Editing a minibinder against a Dyadobacter SRPBCC domain-containing protein

The surface this binder covers, on an SRPBCC domain-containing protein from Dyadobacter, is built from helices, strands and loops, and it mixes aromatic rings and methionines with acidic side chains. A 90-residue minibinder meets it with its N-terminal loop and first two helices.

Target sequence: METKRIEEAILINAPAEKIWQVITEDKYNRDWLIEFGAGNIADTDWHEGSKALFMDESKSGMAGVIEESRPFEKITVAYTGIVTDGEEDYESEMAQQMNGYREVYILEEKGDAVRLSISCDMDKEYYDDMAAAWRKALEKMKELSENL

Starting binder: MLLGEGFKRRQKKFLEPMIERILSANEKEFLQFYDREKNVLLNLFKQYLSKEEIEEIEKEAEKVEGEAGRNYKKFTLLAKKGRKKLKELE

In silico complex, binder last:
């Protein structure tokens, strides 16, 4: 599978702690996950070592682990499989193709503001659509964070 | 993060070659990957085939003696019907 890495960033006029809430708390993250499709959820506690499932309304999507979680600084999600119709799958060829895909969130203090950067492995075919979705999601995260 | 329509397109791109792999395999070859792939394949076929279509296929496959033969017949019938359904969606 040929891949291309999405790199997108946005400057947010809010403390890193508030941005962290917007990323990790269900009541906020459902509002920016919608940019990737209706009814999307993150099923994880975002703690290092925890399982993470990212699913749409059909309970289909991506499965992985929170490989690294440094509060207010960094999250790395390492994908290891998929979910189909609510069933986790780590063994099929489709699931195995996800191994090595990573999604990284970085918060960097920039004076009184914080830069939120995402870096995400993506199948080349989906790069344009998903990069656009990430740009919209980052704008929503900025809006949410600045109004907390 | 690949969700929604993007994920569904990825699922389709996986399913199409697997359909051809199933239809080109003899029973012995099919069984080499059956255990690993069966659950995801069935879940993917359910996205394109109605409950009634799947029940009809299962009933037809039950006519085959032996569990291995039944599974092979079931998945070849799923693959044939699934291939037809996927072409209708193009």
């Amino acid at each position: 599978m040929e891949t291309k890495r999405i790199e997108e960033a946005i400057l947010i006029n809010a403390p890193a702690e508030k941005i962290w809430q917007v990323i990790t708390e269900d009541k906020y993250n459902r509002d920016w996950l919608i940019e990737f499709g209706a009814g999307n959820i993150a099923d994880t506690d975002w703690h290092e070592g925890s399982k993470a499932l990212f699913m749409d309304e059909s309970k289909s999507g991506m499965a992985g682990v929170i490989e690294e979680s440094r509060p207010f600084e960094k999250i790395t999600v390492a994908y290891t499989g998929i979910v189909t119709d609510g069933e986790e799958d780590y063994e099929s060829e489709m699931a195995q193709q996800m191994n090595g895909y990573r999604e990284v969130y970085i918060l960097e203090e920039k004076g009184d503001a914080v830069r939120l950067s995402i870096s995400c492995d993506m199948d080349k075919e989906y790069y344009d659509d998903m990069a656009a979705a990430w740009r919209k999601a980052l704008e929503k995260m900025k809006e949410l964070s600045e109004n907390l | 993060m690949l969700l929604g329509e993007g994920f569904k397109r990825r699922q389709k791109k996986f399913l199409e070659p697997m359909i051809e792999r199933i239809l080109s395999a003899n029973e012995k070859e099919f069984l080499q990957f059956y255990d690993r792939e069966k659950n995801v394949l069935l879940n993917l076929f359910k996205q394109y085939l109605s409950k009634e279509e799947i029940e009809e296929i299962e009933k037809e496959a039950e006519k085959v003696e032996g569990e291995a033969g039944r599974n092979y017949k079931k998945f070849t019938l799923l693959a044939k019907k699934g291939r037809k359904k996927l072409k209708e969606l193009e």

Every structure and every effect on binding here is computed, not measured. Each variant is made from the running best, initially the starting binder, and compared with it. Its edits, always in the binder, carry forward only if predicted binding improves.

Binder Arg10, in the first helix, forms a salt bridge with target Asp123 and hydrogen bonds with Gln97 and Tyr126, while binder Gln47, in the second, has no steady partner. What do R10V and Q47D do together?

Prediction: The pair is predicted to be neutral. Valine still touches target Tyr126 but gives up the polar links, which suggests that they bring little net benefit.

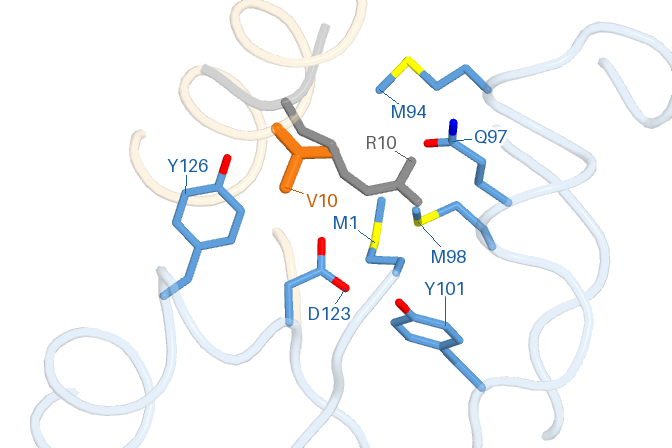
R10V, with the old side chain in gray, the new one in orange, and target residues including Gln97, Asp123 and Tyr126 in blue. Here and below, any dashes link polar atoms that lie close in one sampled model; the description keeps to bonds found in a majority of the models.

Binder Met1 rests against target Leu33, Phe36, Phe54 and Glu103, with a backbone hydrogen bond to that glutamate. Binder Leu44, in the second helix, makes no lasting contact. How does a variant with M1P and L44I fare?

Prediction: Predicted binding is stronger, and both edits carry forward. Proline keeps the three hydrophobic partners and trades target Glu103 for Trp134, while isoleucine only grazes target Met94. A rigid ring may suit this aromatic pocket, though neither edit is tested alone.

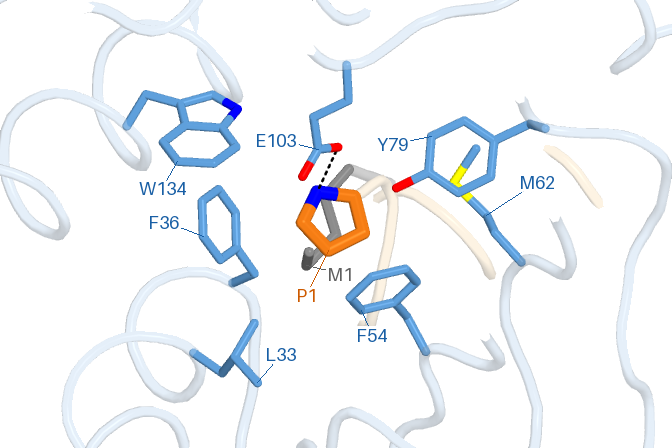
M1P among target Leu33, Phe36, Phe54, Glu103 and Trp134.

In the first helix, binder Phe7 lies against target Ser60, Gly61, Ile82 and Met94, and binder Arg9 touches target Tyr126 and pairs with Asp129. What follows from F7K with R9Q?

Prediction: The modelled interaction gets far weaker, and the binder can no longer be placed reliably. Putting a charge into a largely nonpolar site while removing a salt bridge is a plausible cause, but the two effects cannot be separated.

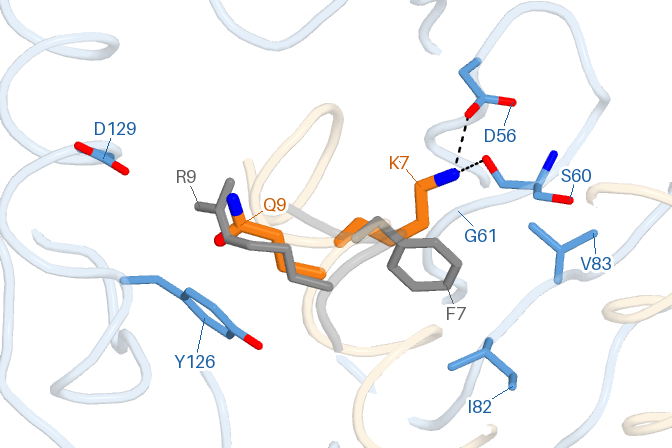
F7K and R9Q near target Ser60, Gly61, Ile82, Tyr126 and Asp129.

Further along that helix, binder Phe14 contacts target Glu93 and Met94. Does the hydroxyl added by F14Y matter?

Prediction: This variant is predicted to bind more tightly and becomes the running best. Tyrosine retains only Met94, and binder Val40 gains target Ile82 and Asp89. A more polar ring may suit this acidic neighbourhood, or may let the second helix settle closer.

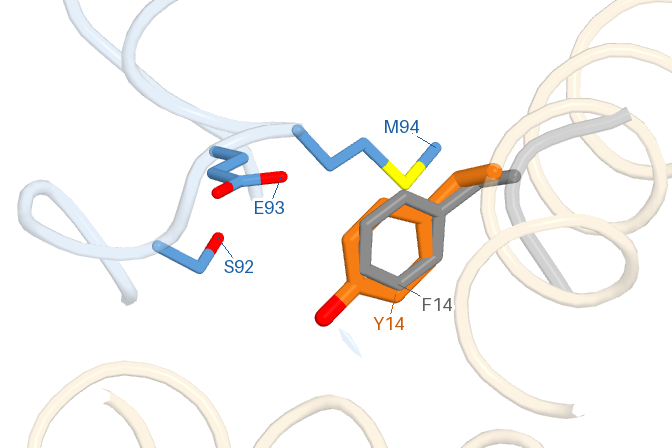
F14Y beside target Ser92, Glu93 and Met94.

Binder Leu2, in the N-terminal loop, sits against target Tyr126 and Met130. What does the more flexible side chain of L2M bring?

Prediction: Predicted binding is about the same, so leucine stays. Methionine touches target Met122 and Tyr126, apparently exchanging one hydrophobic contact for another of similar worth.

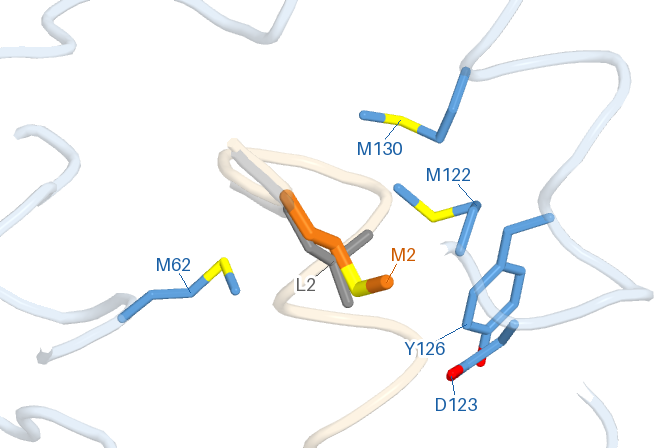
L2M with target Met122, Tyr126 and Met130.

Binder Glu65 lies in a loop with no steady target contact. Does removing its charge with E65A make a difference?

Prediction: The edit is predicted to be neutral. Alanine finds no partner either, so the interface probably feels little of the change.

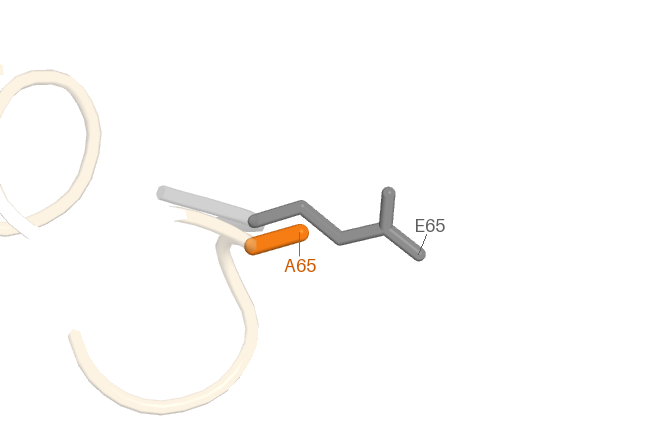
E65A, with no target residue close enough to draw.

Binder Glu37, in the second helix, touches target Ser92 and Glu93 and hydrogen bonds to the Glu93 backbone, which brings two negative charges close. What happens with the uncharged E37I?

Prediction: Predicted binding is far weaker, and no dependable bound arrangement emerges. An isoleucine side chain cannot hydrogen bond, so the likely lesson is that this polar link outweighs the repulsion.

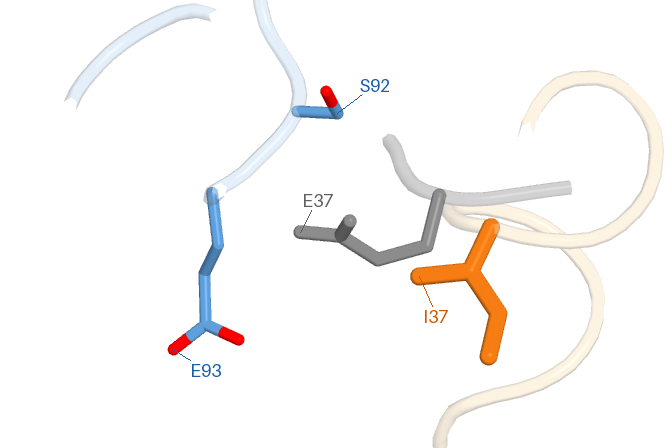
E37I next to target Ser92 and Glu93.

Binder Leu2 contacts target Tyr126 and Met130, and binder Arg21, in the first helix, forms a salt bridge with target Glu93. Where do L2F and R21Q lead?

Prediction: The modelled interaction is essentially unchanged. Phenylalanine adds target Met62 and Met122, but Glu93 loses its bridges to both binder position 21 and binder Arg36. Gain and loss may cancel, or both may be small.

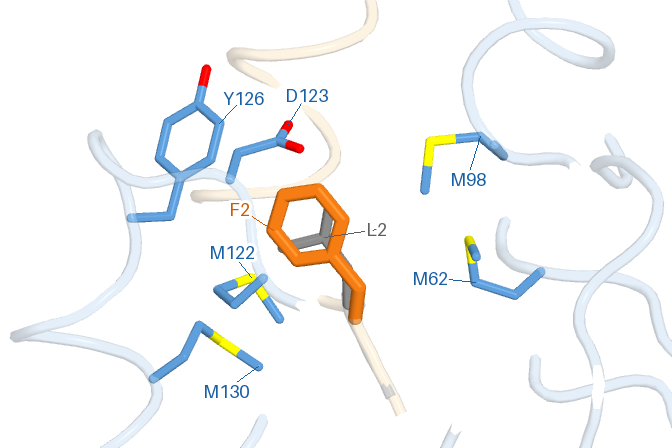
L2F among target Met62, Met122, Tyr126 and Met130.

Binder Gln11, in the first helix, leans on target Met94. What is the effect of Q11M?

Prediction: The edit is predicted to be beneficial and joins the running best. Methionine keeps the same partner, while binder Leu2 gains target Met122 and binder Gln47 hydrogen bonds to target Ser60. A nonpolar chain is probably a better neighbour for Met94 than an amide, which is costly to pull out of water.

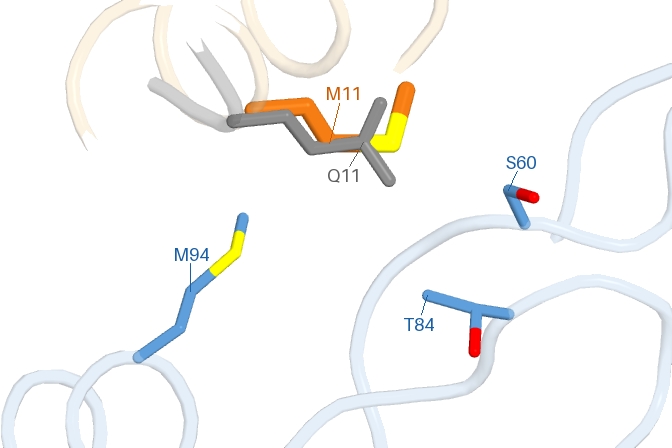
Q11M near target Ser60, Thr84 and Met94.

Binder Leu2 now touches target Met62, Met122, Tyr126 and Met130. How does L2M behave in this setting?

Prediction: Predicted binding holds level, and the edit is dropped. Methionine reaches only Met122 and Tyr126, suggesting that this position tolerates some variation in hydrophobic fit.

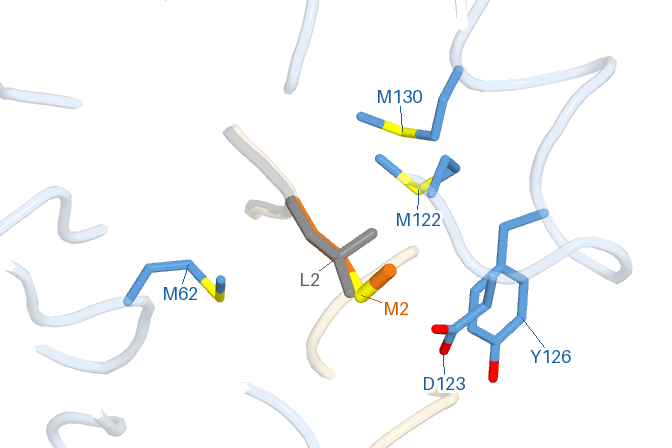
L2M beside target Met62, Met122, Tyr126 and Met130.

With binder Leu2 holding those same partners, binder Gly6, in the first helix, only brushes target Tyr126. What if L2M comes with G6V?

Prediction: The modelled interaction gets stronger, and both edits are kept. Valine nestles against target Tyr126 and Met130, and methionine touches Met62, Met122 and Tyr126. Binder Arg10 loses its backbone hydrogen bond to Tyr126, and binder Lys13 leaves target Met1. Since L2M alone is neutral, the gain points to valine, which probably fills space that glycine leaves empty.

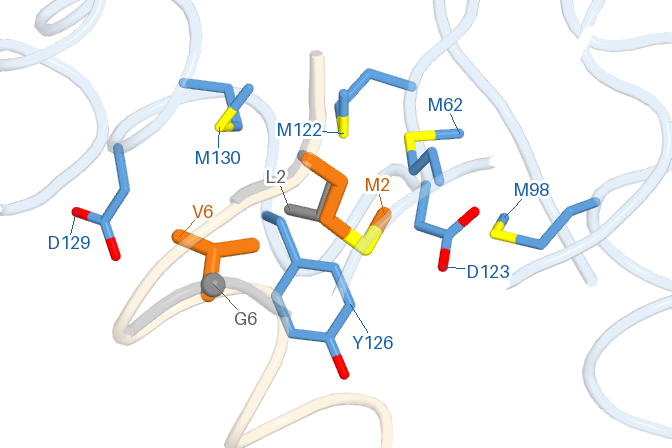
L2M and G6V with target Met62, Met122, Tyr126 and Met130.

Binder Phe7 still lies against target Ser60, Gly61, Ile82 and Met94, and binder Arg21 still pairs with target Glu93. What comes of F7L with R21H?

Prediction: The variant is predicted to bind more weakly. Leucine keeps only Ser60 and Gly61, histidine has no steady partner, and the binder's N-terminal loop rearranges its contacts. The smaller side chain at position 7 may underfill its site, although the lost salt bridge could contribute.

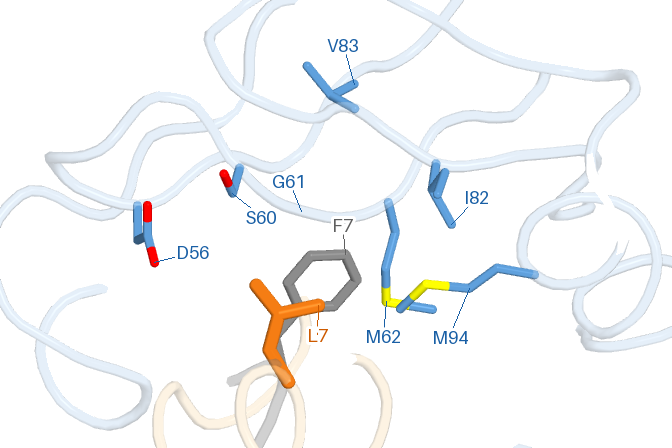
F7L among target Ser60, Gly61, Ile82 and Met94.

Neither binder Pro17, in the first helix, nor binder Glu58, in the third, holds on to the target. Do P17V and E58K change anything?

Prediction: Together they are predicted to be neutral. Both positions stay off the interface, though binder Met11 picks up target Ser60. Replacing a proline can steady a helix, but no benefit shows here.

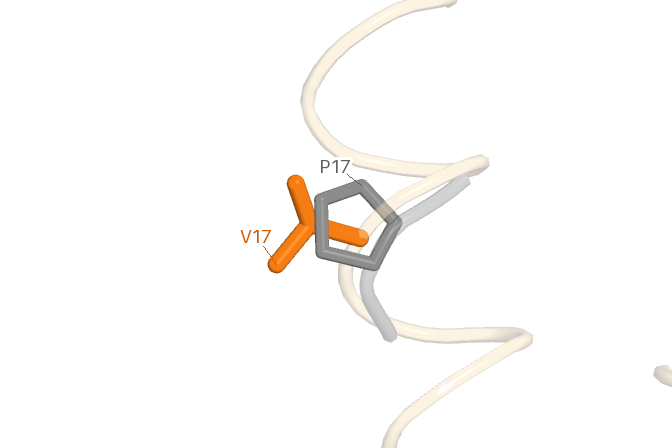
P17V, with no target residue within drawing distance.

Binder Arg10 touches target Met94 and Tyr126, hydrogen bonds to Gln97 and pairs with Asp123. How does the uncharged R10M compare?

Prediction: There is no real change in predicted binding. Methionine lies against target Met94, Met98 and Tyr126, and binder Met2 gains target Tyr101 and Met130. Nonpolar contact may make up for whatever the polar links provide.

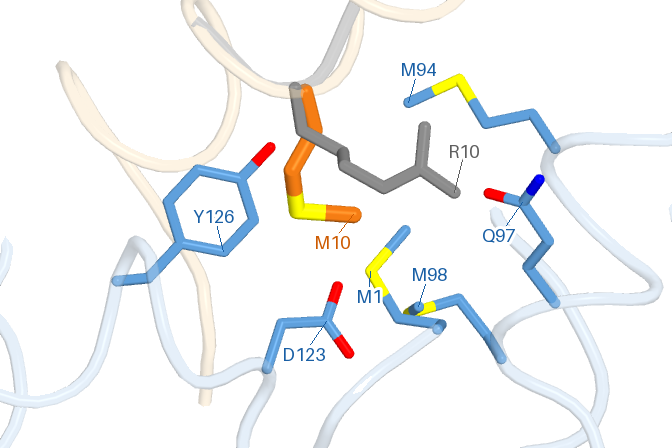
R10M near target Met94, Gln97, Met98, Asp123 and Tyr126.

Binder Leu3, in the N-terminal loop, covers target Asn40, Phe54 and Met55. What does the small, polar side chain of L3S do?

Prediction: The modelled interaction stays about as strong. Serine touches target Phe36, and binder Gly4 forms a backbone-to-backbone hydrogen bond with that residue, while binder Arg10 loses target Gln97 and Tyr126. The loop seems to have a second, comparable way to sit.

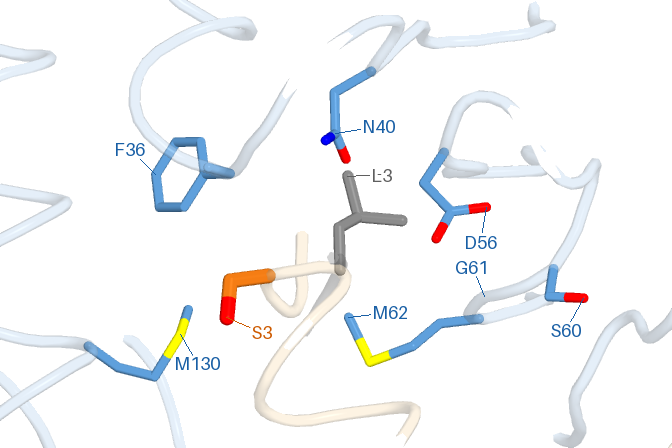
L3S with target Phe36, Asn40 and Met55.

Binder Lys28, in the second helix, has no regular target partner. Does reversing its charge with K28E matter against an acidic target?

Prediction: The reversal is predicted to be neutral. Glutamate makes no steady contact either, and is presumably too distant for repulsion to count.

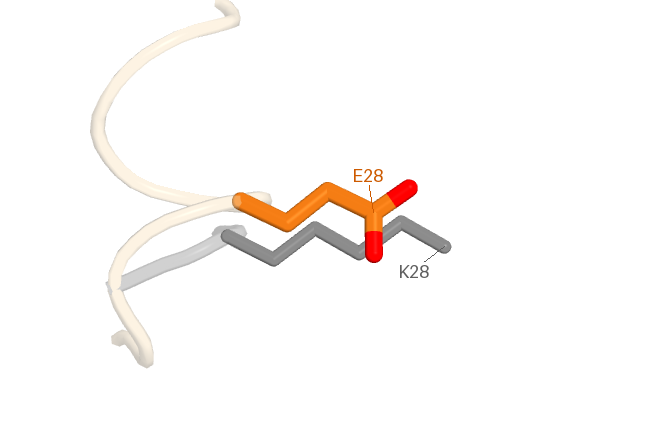
K28E, with no target residue near enough to show.

Binder Arg10 remains in touch with target Met94, Gln97, Asp123 and Tyr126. What does the large ring of R10W do there?

Prediction: Predicted binding matches the running best. Tryptophan contacts target Ile82, Met94, Met98 and Tyr126 and hydrogen bonds to Gln97, but the salt bridge goes and binder Phe7 loses Met94. As with valine and methionine, the site appears to accept a different side chain without rewarding it.

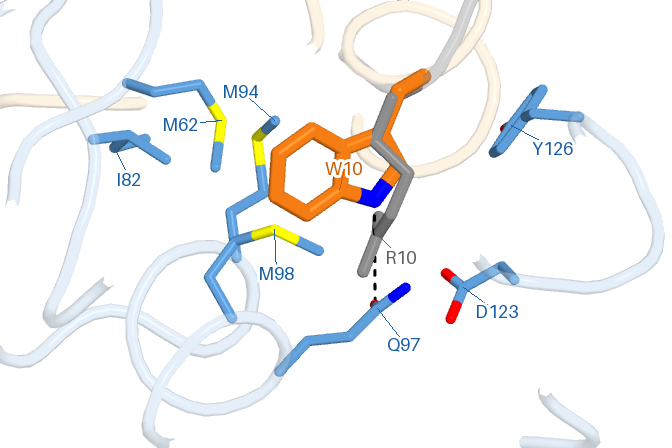
R10W among target Ile82, Met94, Gln97, Met98 and Tyr126.

Binder Arg9 rests on target Tyr126 and bridges to Asp129, while binder Arg21 bridges to target Glu93. What results from R9F with R21N?

Prediction: The pair is predicted to be deleterious. Phenylalanine touches target Glu125 and Tyr126, asparagine finds no stable partner, and binder Arg10 loses target Met94, Gln97 and Tyr126. Losing both salt bridges is a likely cause. The earlier neutral variant containing R21Q casts suspicion on position 9, without isolating it.

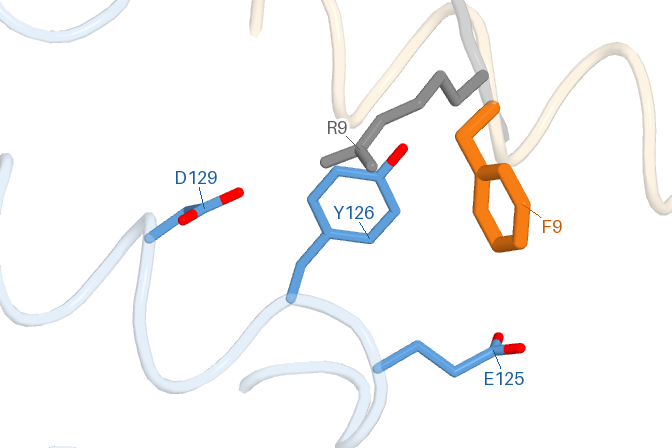
R9F beside target Glu125, Tyr126 and Asp129.

Binder Leu3 still covers target Asn40, Phe54 and Met55, and binder Gln32, in the second helix, has no steady contact. What about L3S with Q32E?

Prediction: The variant is predicted to bind about as tightly as the running best. Serine and binder Gly4 again engage target Phe36, binder Arg10 trades several contacts for a hydrogen bond to target Tyr101, and the new glutamate stays unpaired. This fits the idea of an adaptable loop.

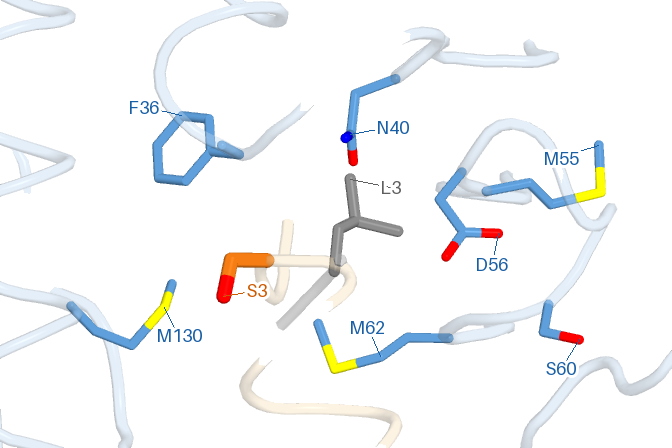
L3S near target Phe36, Asn40 and Met55.

The best design overall carries M1P, L2M, G6V, Q11M, F14Y and L44I. Its predicted binding is far stronger than that of the starting binder, and its interface is modelled with confidence.

Final binder: PMLGEVFKRRMKKYLEPMIERILSANEKEFLQFYDREKNVLLNIFKQYLSKEEIEEIEKEAEKVEGEAGRNYKKFTLLAKKGRKKLKELE

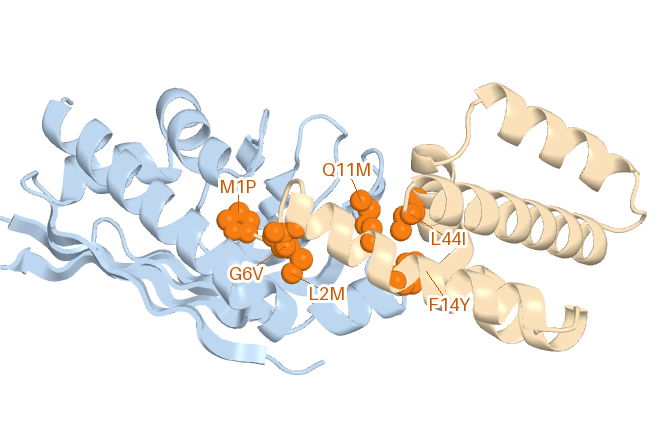
The whole final complex, with the target in pale blue, the binder in pale orange and the side chains that differ from the start as orange spheres.

What, then, does this target want? The predictions favor a hydrophobic strip along the binder's N-terminal loop and first helix. Binder Pro1, introduced together with Ile44, sits among target Leu33, Phe36, Phe54 and Trp134. Leucine or methionine serves at position 2, and valine is preferred to glycine at position 6, against target Tyr126 and Met130. Binder Phe7, Met11 and Tyr14 gather around target Met94.

Around that strip, the predictions favor keeping polar partners: binder Glu37 at the backbone of target Glu93 and, less certainly, binder Arg9 and Arg21 at target Asp129 and Glu93. Binder positions 3 and 10 tolerate quite different side chains, and edits confined to positions away from the interface bring no predicted gain. The changes to avoid are isoleucine in place of binder Glu37 and, on the evidence of paired edits, a charged or smaller residue at position 7 or the loss of arginine at position 9.